The target is small ribosomal subunit protein bS20 from Lysinibacillus sphaericus: MPNIKSAIKRVKVNEKANIANSQAKSAMRTTVKKAENAVAENAENKQELLQAAFKSLDKAASKGLIHKNAAARKKSRLAKKA

The starting binder is a 123-residue nanobody: EVQLVESGGGVVQPGRSLRLSCAASGFISKYYIDHWVRQAPGKGLEWIGNIDDDGNAEYNPSLKSLVTISRDDSTNTLYLQMNSLRAEDTAIYYCARLDIIISSDNVEFKNYWGKGTLVTVSS

In silico complex, binder last:
């Protein structure tokens, strides 16, 4: 019989993985927001942040964290503003 | 790598306030998001909220009236202020940092977790 500490550790590992998907979605939204702000301010690093936002949207869609249509729509809007 | 150490946990009476700290050390990424997450006994992990490197915070709507997340960039320390604590707020509280790493070809997300600090709300 595994001890209580081992069972708690295994539960924590599985639940941390589930939280990681939510955190990855948050990270994707942050890269998009930073790109939007950089475009609005005509910041020196706007191209870097735009490329990061595009890649993060694609990665999130490929992982099923957002629908591919939502990712495509957001990329189109960002590209038009650049 | 980044190391996260929570502190400030302990036993508090219901109705009291408590501020938790999370000290971050090691490499400081240009872009990151800090999170607070808690786990009550016998329950799953509950997301409390986050704050990014620009200071923009988001909160779990069910906890928004009870908590405030802040950060002191000069000490690289994340805070969770909790007010009007109740017995159901008893939990292990974790801080987490999600680094956003931008390269020419890729965006990577690296997740770091603290070991947690126990808060017990009990008379």
């Amino acid at each position: 019989m595994p001890n209580i500490k081992s069972a708690i550790k295994r539960v924590k590992v599985n639940e941390k993985a589930n939280i990681a998907n939510s955190q990855a979605k948050s990270a994707m939204r942050t890269t998009v927001k930073k790109a939007e702000n950089a475009v609005a301010e005509n910041a020196e690093n706007k191209q870097e942040l735009l490329q990061a936002a595009f890649k993060s949207l694609d990665k999130a869609a490929s992982k099923g964290l957002i629908h591919k249509n939502a990712a495509a729509r957001k990329k189109s809007r960002l590209a038009k503003k650049a | 790598e980044v190391q996260l150490v929570e502190s400030g946990g302990g036993v508090v009476q219901p109705g009291r306030s408590l501020r938790l700290s999370c000290a971050a050390s090691g490499f400081i990424s240009k872009y990151y998001i800090d999170h607070w997450v808690r786990q009550a006994p016998g329950k799953g992990l509950e997301w409390i909220g986050n704050i990014d490197d620009d200071g923009n915070a988001e909160y779990n709507p069910s906890l928004k009236s009870l908590v405030t997340i802040s950060r002191d960039d000069s000490t690289n320390t994340l805070y969770l202020q909790m007010n009007s604590l109740r017995a159901e707020d008893t939990a292990i509280y974790y801080c987490a940092r999600l680094d956003i790493i931008i390269s020419s070809d890729n965006v990577e997300f690296k997740n770091y977790w603290g070991k947690g600090t126990l808060v017990t709300v009990s008379s």

The site is mostly helical, running from target Glu15 to Lys34 and from Glu48 to Lys59, with Asn45 in a loop between. It mixes basic and polar side chains with nonpolar ones such as Ile19, Ala27 and Ala52. Numbering is sequential along each chain and follows no antibody scheme.

Every structure and outcome here comes from computation, not experiment. Each variant carries edits to the binder and is compared with the parent sequence, the best design so far.

Binder Ile101 and Lys110, in CDR3, make no steady target contact. Do Ile101Tyr and Lys110Ser weaken or strengthen the grip?

They weaken the predicted grip and are dropped. The variant cannot be placed reliably on the target, and the old contacts do not explain why.

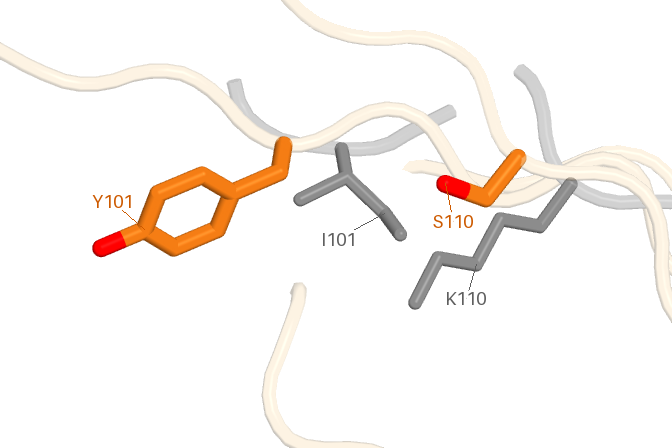
Ile101Tyr and Lys110Ser appear with old side chains gray and new ones orange; target residues, blue in other close-ups, are too distant to draw. Here and below, any dashes link polar atoms that lie close in one sampled model; the text goes by what most predictions agree on, which may be fewer bonds.

Binder Asp53 and Asp54, in CDR2, form salt bridges with target Lys34, while Ile100 in CDR3 rests on target Ala27, Thr30 and Thr31. Do Asp53Tyr, Asp54Trp and Ile100His make a better binder?

No, a worse one is predicted, so the parent sequence stays. No dependable binding arrangement emerges. Losing both charge pairs could be responsible, as could putting a polar ring where an aliphatic side chain sat.

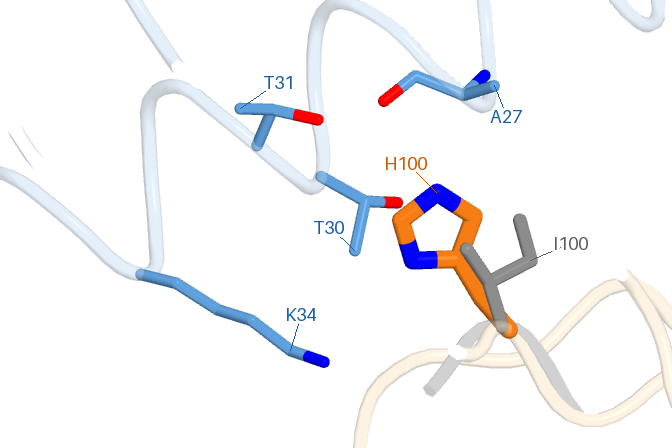
Ile100His is shown with target Ala27, Thr30, Thr31 and Lys34, the old binder laid onto the new pose.

In the binder's CDR1, Ile33 lies against target Ala27 and Thr30 and Asp34 has no steady partner; in CDR3, Ser104 grazes target Lys55. Which word fits Ile33Val, Asp34Glu and Ser104Gly: beneficial, detrimental or neutral?

Detrimental, by prediction, and the set is discarded. The modelled complex is too uncertain to read. Altered loop shape or flexibility may matter, but no single edit can be blamed.

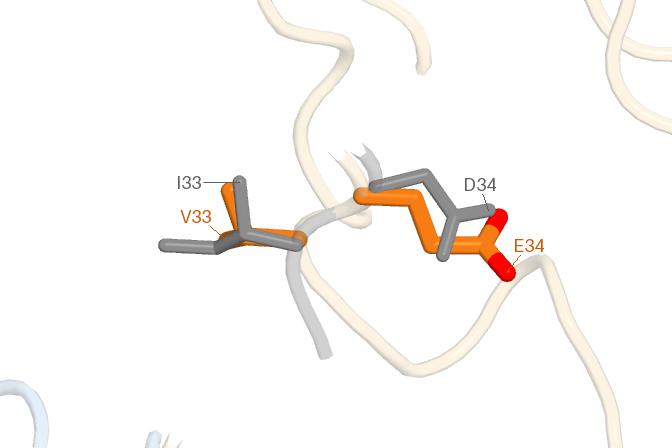
Ile33Val and Asp34Glu are shown with the old binder overlaid on the new pose and no target residue near enough to draw.

Binder His35 in CDR1 presses on target Gln23, Asn111 in CDR3 hydrogen-bonds to it, and Ile100 covers target Ala27, Thr30 and Thr31. Do His35Gln, Ile100Thr and Asn111His loosen or tighten the hold?

They loosen the computed hold and are not kept. The binder's position becomes uncertain, perhaps because three contacts along one helix are disturbed together.

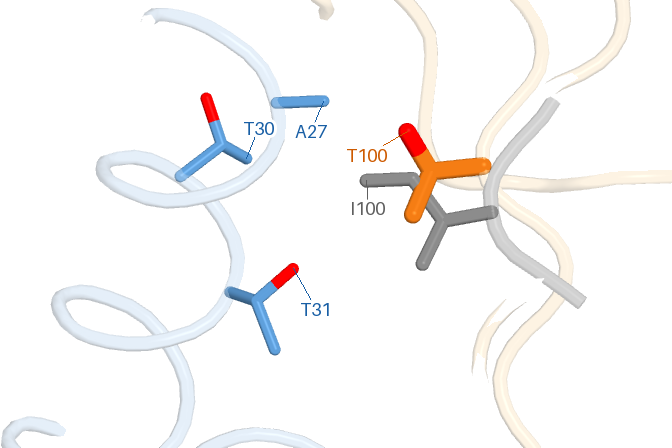
Ile100Thr is shown beside target Ala27, Thr30 and Thr31.

In the binder's CDR3, Asp105 makes a backbone hydrogen bond to target Lys55, and Asn106 brushes target Lys55 and Lys59. Do Asp105Gly and Asn106Asp improve the binder?

Yes, it is predicted to improve, and this variant becomes the parent sequence. Asp106 forms a salt bridge with target Lys55, Gly105 lightly touches target Gln51 and Lys55, and the binder shifts. Moving the negative charge one position along probably presents it better to the lysine, with glycine perhaps easing the turn.

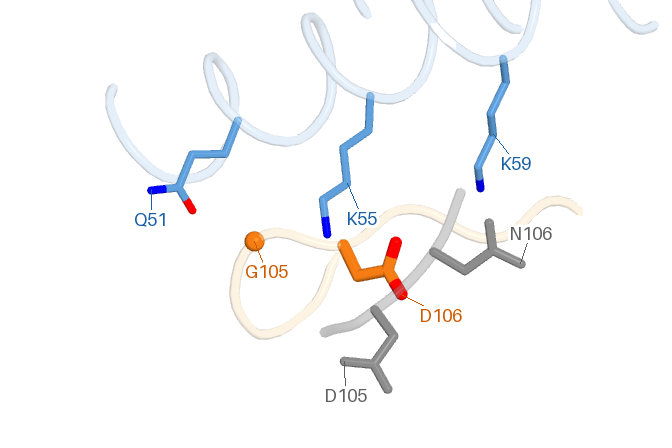
Asn106Asp and Asp105Gly are shown with target Gln51, Lys55 and Lys59.

Binder Ile33 now sits on target Ser26, Ala27 and Thr30. In CDR3, Ser103 skims target Glu48 and Phe109 lies on target Ala27 and Thr31. Are Ile33Val, Ser103Glu and Phe109Tyr together beneficial, detrimental or neutral?

Beneficial in the model, and all three are carried forward. Tyr109 keeps target Ala27 and hydrogen-bonds to Ser56, Val33 retains target Ser26 and Thr30, and Glu103 scarcely reaches target Glu48. Binder Val37, Ile100 and Ile102 gain packing on target Ile19, Ala27 and Leu49, respectively. The added hydroxyl is a plausible contributor, though its effect is not isolated.

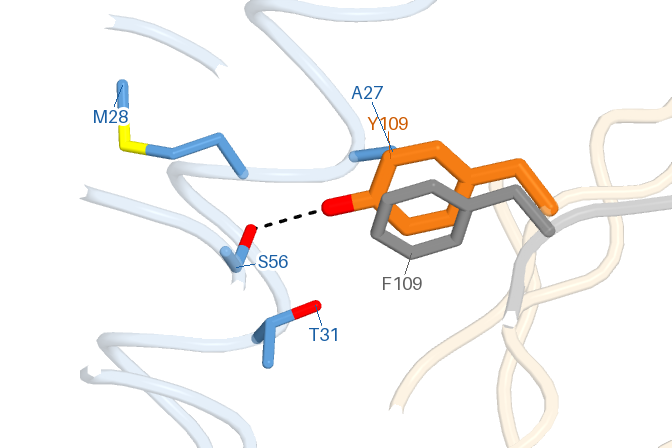
Phe109Tyr is shown with target Ala27, Met28, Thr31 and Ser56.

Binder His35 rests on target Gln23. Val107 in CDR3 nestles among target Ala52, Lys55, Ser56 and Lys59, with a backbone hydrogen bond to the last. Do His35Gln and Val107Ser weaken or strengthen the grip?

They greatly weaken the predicted grip and are dropped. No trustworthy complex results. Serine probably cannot replace valine's nonpolar packing, although losing the histidine may also count.

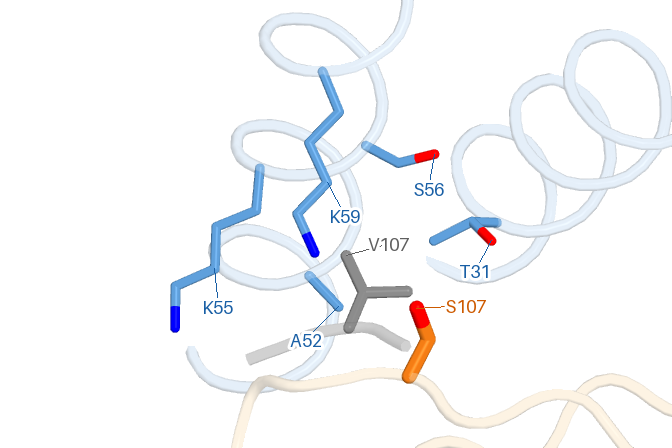
Val107Ser is shown with target Thr31, Ala52, Lys55, Ser56 and Lys59.

Binder Glu58 in CDR2 forms a salt bridge with target Arg29, and Ile100 contacts target Ala27 and Thr30. Do Glu58Gln and Ile100His make a better binder?

No, a far worse one is predicted, and the parent sequence stands. The new contacts cannot be read reliably. Histidine may fit poorly against the methyl groups that isoleucine covered, and a charge pair is removed at the same time.

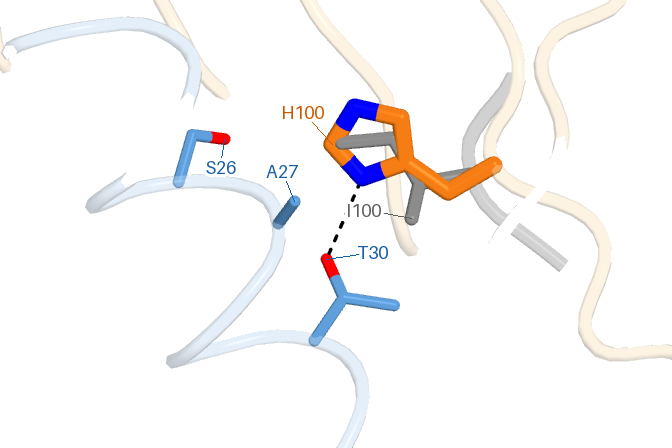
Ile100His is shown with target Ser26, Ala27 and Thr30, the old binder overlaid on the new pose.

Binder Asp54 pairs with target Lys34, and Leu98 in CDR3 leans on target Gln23. How would you class Asp54Ser with Leu98Val: beneficial, detrimental or neutral?

Strongly beneficial, by prediction, giving a new parent sequence. Ser54 hydrogen-bonds to target Lys34, Val98 still meets target Gln23, and binder Tyr109 gains a hydrogen bond to target Thr31. The shorter valine may let CDR3 settle more snugly, while binder Asp53 still supplies a charge for the lysine.

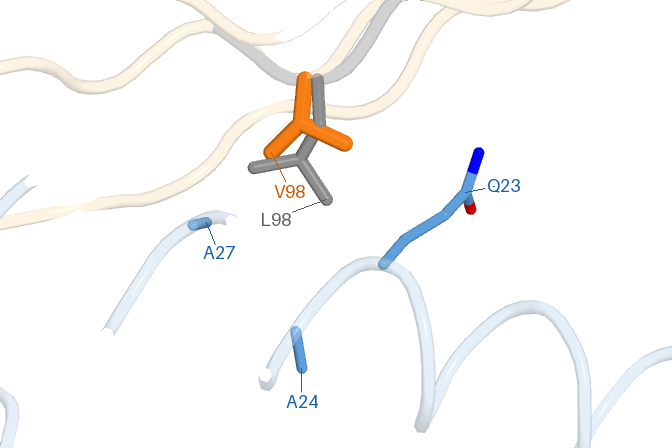
Leu98Val is shown with target Gln23, Ala24 and Ala27.

Binder Val33 lies against target Ser26 and Thr30, while His35 contacts target Gln23 and now hydrogen-bonds to Ser26. Do Val33Ser and His35Gln loosen or tighten the hold?

They loosen the modelled hold and are set aside. Ser33 hydrogen-bonds to target Ser26 and Gln35 to target Gln23, and CDR2 gains contacts, but binder Tyr109 loses its bond to target Thr31. The new polar contacts apparently fail to repay the lost packing.

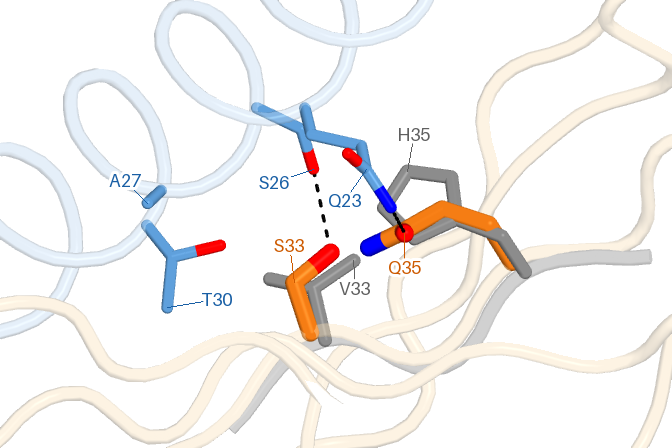
Val33Ser and His35Gln are shown with target Gln23, Ser26, Ala27 and Thr30.

Binder Ser54 hydrogen-bonds to target Lys34, and Val98 rests on target Gln23. Do Ser54Asp and Val98Thr improve the binder?

No, it is computed to be worse, so neither is kept. Asp54 restores its salt bridge, but Thr98 only grazes target Gln23 and Ala27. Despite gains elsewhere, binder His35 and Tyr109 lose hydrogen bonds to target Ser26 and Thr31, and binder Ile102 leaves target Leu49. These losses may outweigh the recovered charge pair.

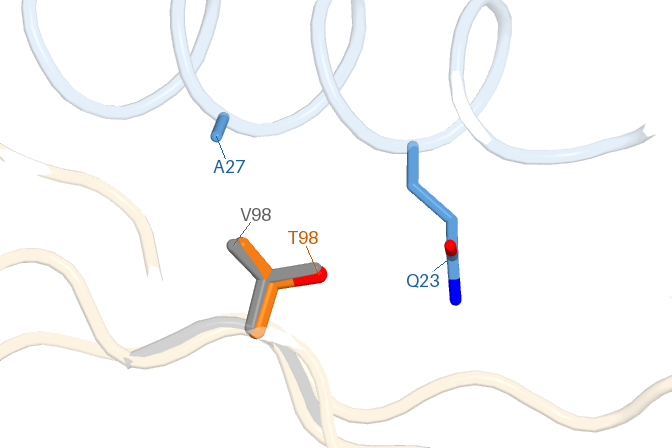
Val98Thr is shown with target Gln23 and Ala27, the old binder laid onto the new pose.

In the binder's CDR2, Asn56 hardly reaches target Lys33, while Glu58 pairs with target Arg29. Is Asn56Asp with Glu58Gln beneficial, detrimental or neutral?

Neutral in the prediction, and the parent sequence remains. Asp56 forms a salt bridge with target Lys33, while Gln58 merely brushes target Ser26 and Arg29. One charge pair seems to substitute for another.

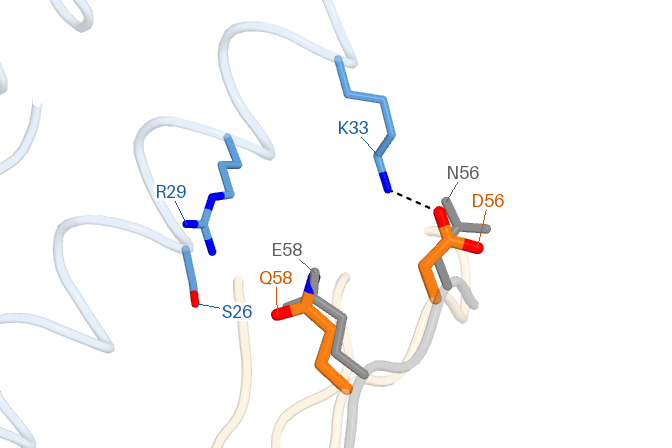
Glu58Gln and Asn56Asp are shown with target Ser26, Arg29 and Lys33.

Binder Asp53 and Glu58 form salt bridges with target Lys34 and Arg29, and binder Glu103 skims target Glu48. Do Asp53Gln, Glu58Trp and Glu103Arg weaken or strengthen the grip?

They sharply weaken the expected grip and are discarded. The binder finds no convincing position. Removing two salt bridges and adding positive charge probably suits this basic surface poorly.

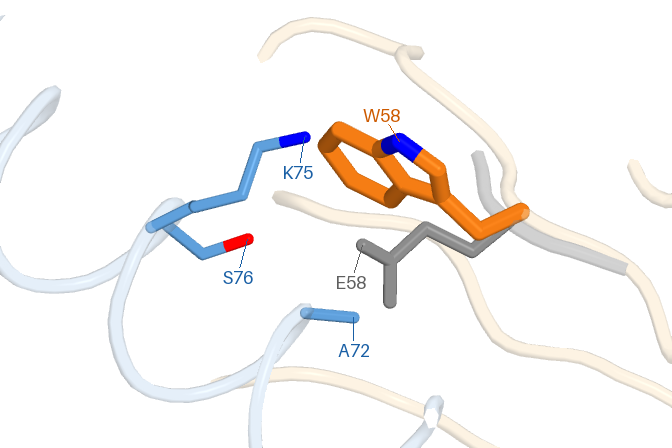
Glu58Trp is shown with target Ala72, Lys75 and Ser76, the old binder overlaid on the new pose.

Binder Val33 contacts target Ser26 and Thr30, and His35 engages target Gln23 and Ser26. Do Val33Leu and His35Tyr make a better binder?

No, a worse one in the model, leaving the parent sequence in place. Leu33 adds target Ala27, and Tyr35 lies against target Gln23 and hydrogen-bonds to its backbone. However, binder Val37, Val98 and Ile100 lose packing on target Ile19, Gln23 and Ala27, respectively. The larger side chains may prop their neighbours away from the helix.

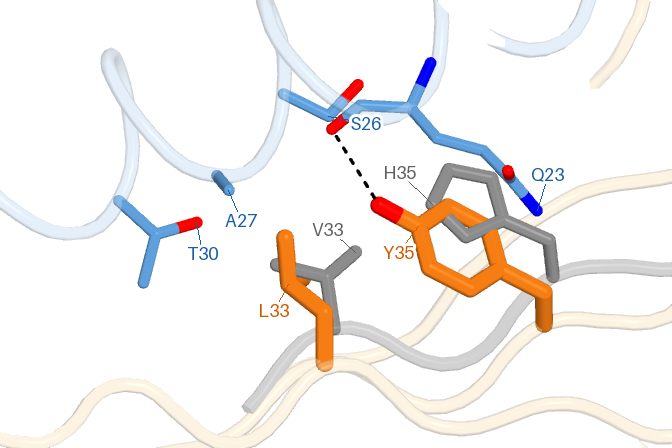
Val33Leu and His35Tyr are shown with target Gln23, Ser26, Ala27 and Thr30.

Binder Asn56 lightly touches target Lys33, and Val98 sits on target Gln23. Which describes Asn56Asp with Val98Thr: beneficial, detrimental or neutral?

Neutral, as computed, so the pair is not adopted. Asp56 again bridges to target Lys33, and Thr98 makes only faint contact with target Gln23 and Ala27. Binder His35 and Tyr109 each lose a hydrogen bond while others form. The added salt bridge may offset poorer packing.

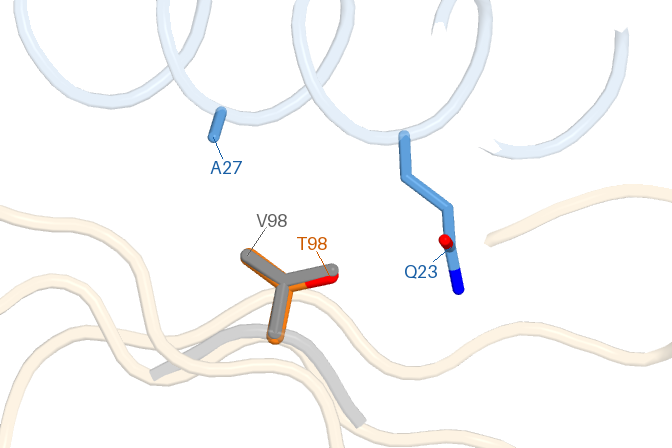
Val98Thr is shown beside target Gln23 and Ala27.

Binder Tyr109 covers target Ala27 and hydrogen-bonds to Thr31 and Ser56, while binder Glu103 and Asn111 just reach target Glu48 and Gln23. Do Glu103Lys, Tyr109Gly and Asn111Leu loosen or tighten the hold?

They loosen the predicted hold severely and are dropped. No reliable placement is found. The likeliest cause is loss of the tyrosine, which spans both helical stretches, though the other edits may contribute.

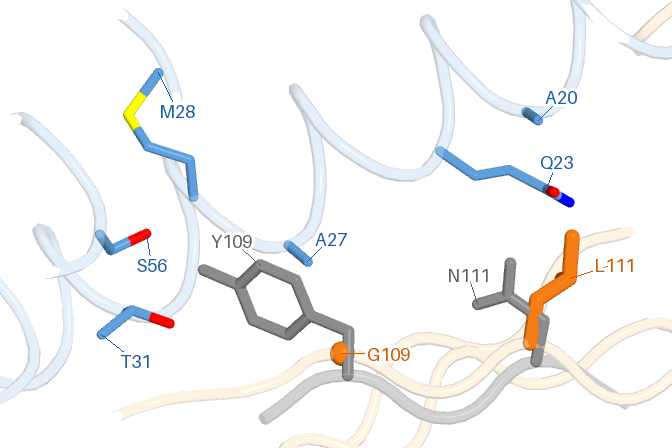
Tyr109Gly and Asn111Leu are shown with target Gln23, Ala27, Thr31 and Ser56 among their neighbours.

Binder Asn56 grazes target Lys33, Val98 meets target Gln23, and Gly105 now shares a backbone-to-backbone hydrogen bond with target Ala52. Do Asn56Ser, Val98Ile and Gly105Asp improve the binder?

No, it is predicted to be much worse, and the parent sequence stays. Ser56 hydrogen-bonds to target Lys33 and Ile98 keeps target Gln23, but Asp105 loses the backbone bond and only skims target Gln51 and Lys55. Binder Val37, Ser54 and Ile100 also lose contacts, though others appear. The loop may need glycine to approach closely, and extra bulk at 98 may interfere.

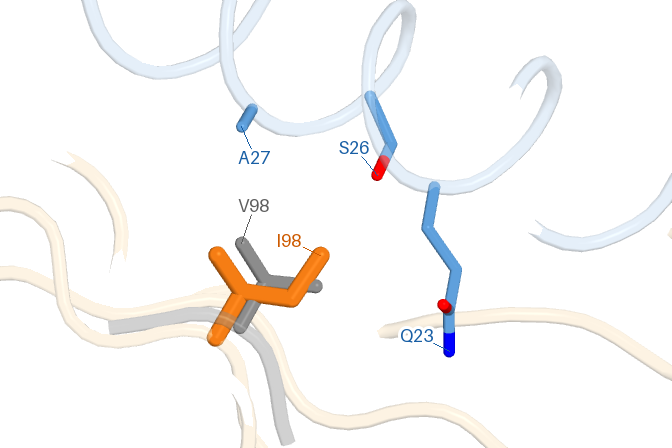
Val98Ile is shown with target Gln23, Ser26 and Ala27.

Binder Asp53 pairs with target Lys34, Val98 rests on target Gln23, and Val107 fits against target Ala52, Lys55 and Ser56, with a backbone bond to Lys59. Are Asp53Glu, Val98Thr and Val107Gln together beneficial, detrimental or neutral?

Strongly detrimental in the model, and none is kept. Glu53 preserves the salt bridge, while Thr98 hardly touches the target. Gln107 keeps the backbone bond and hydrogen-bonds to target Thr31 and Ser56, but gives up packing on Ala52 and Lys55. Making two valines polar probably costs more than the new bonds return.

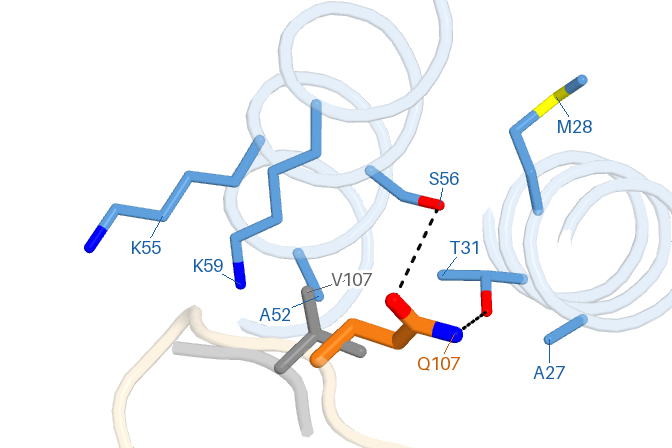
Val107Gln is shown with nearby target residues including Thr31, Ala52, Lys55, Ser56 and Lys59.

The best design overall is the variant that introduces Asp54Ser and Leu98Val, inheriting Ile33Val, Ser103Glu, Asp105Gly, Asn106Asp and Phe109Tyr. It is predicted to bind far better than the start, with a confidently modelled interface.

Its sequence is: EVQLVESGGGVVQPGRSLRLSCAASGFISKYYVDHWVRQAPGKGLEWIGNIDDSGNAEYNPSLKSLVTISRDDSTNTLYLQMNSLRAEDTAIYYCARVDIIIESGDVEYKNYWGKGTLVTVSS

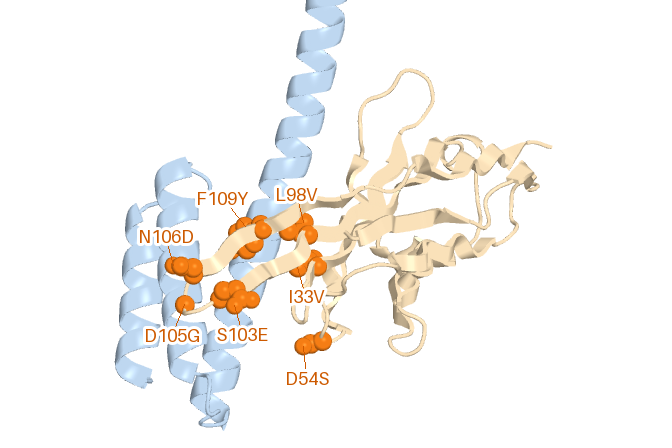
The final complex is shown with the target pale blue, the binder pale orange and side chains that differ from the start as orange spheres.

Against this target, the predictions favor compact nonpolar side chains along the helices: binder Val33, Val98 and Ile100 between target Gln23 and Thr30, and binder Ile102 and Val107 around target Ala52. Binder Tyr109 links target Thr31 and Ser56, and binder His35 combines packing with a hydrogen bond. Framework Val37, Leu45, Trp47 and Trp113 surround target Ile19, and binder Tyr31 covers target Lys34 and Leu49, although these positions, like 102, are untested.

The predictions also favor acidic residues facing the target's positive charges: binder Asp53 at Lys34, supported by a neutral Ser54; binder Asp106 at Lys55, beside a flexible Gly105; and binder Glu58 at Arg29, or Asp56 at Lys33 in its place.

They disfavor variants that strip these charge pairs without replacement, enlarge binder positions 33 and 35 together, remove the ring at 109, or put polar side chains at 100 or 107. Because the edits come in groups, each preference is an inference, but extra hydrogen bonds repeatedly fail to improve predicted binding when snug packing is lost.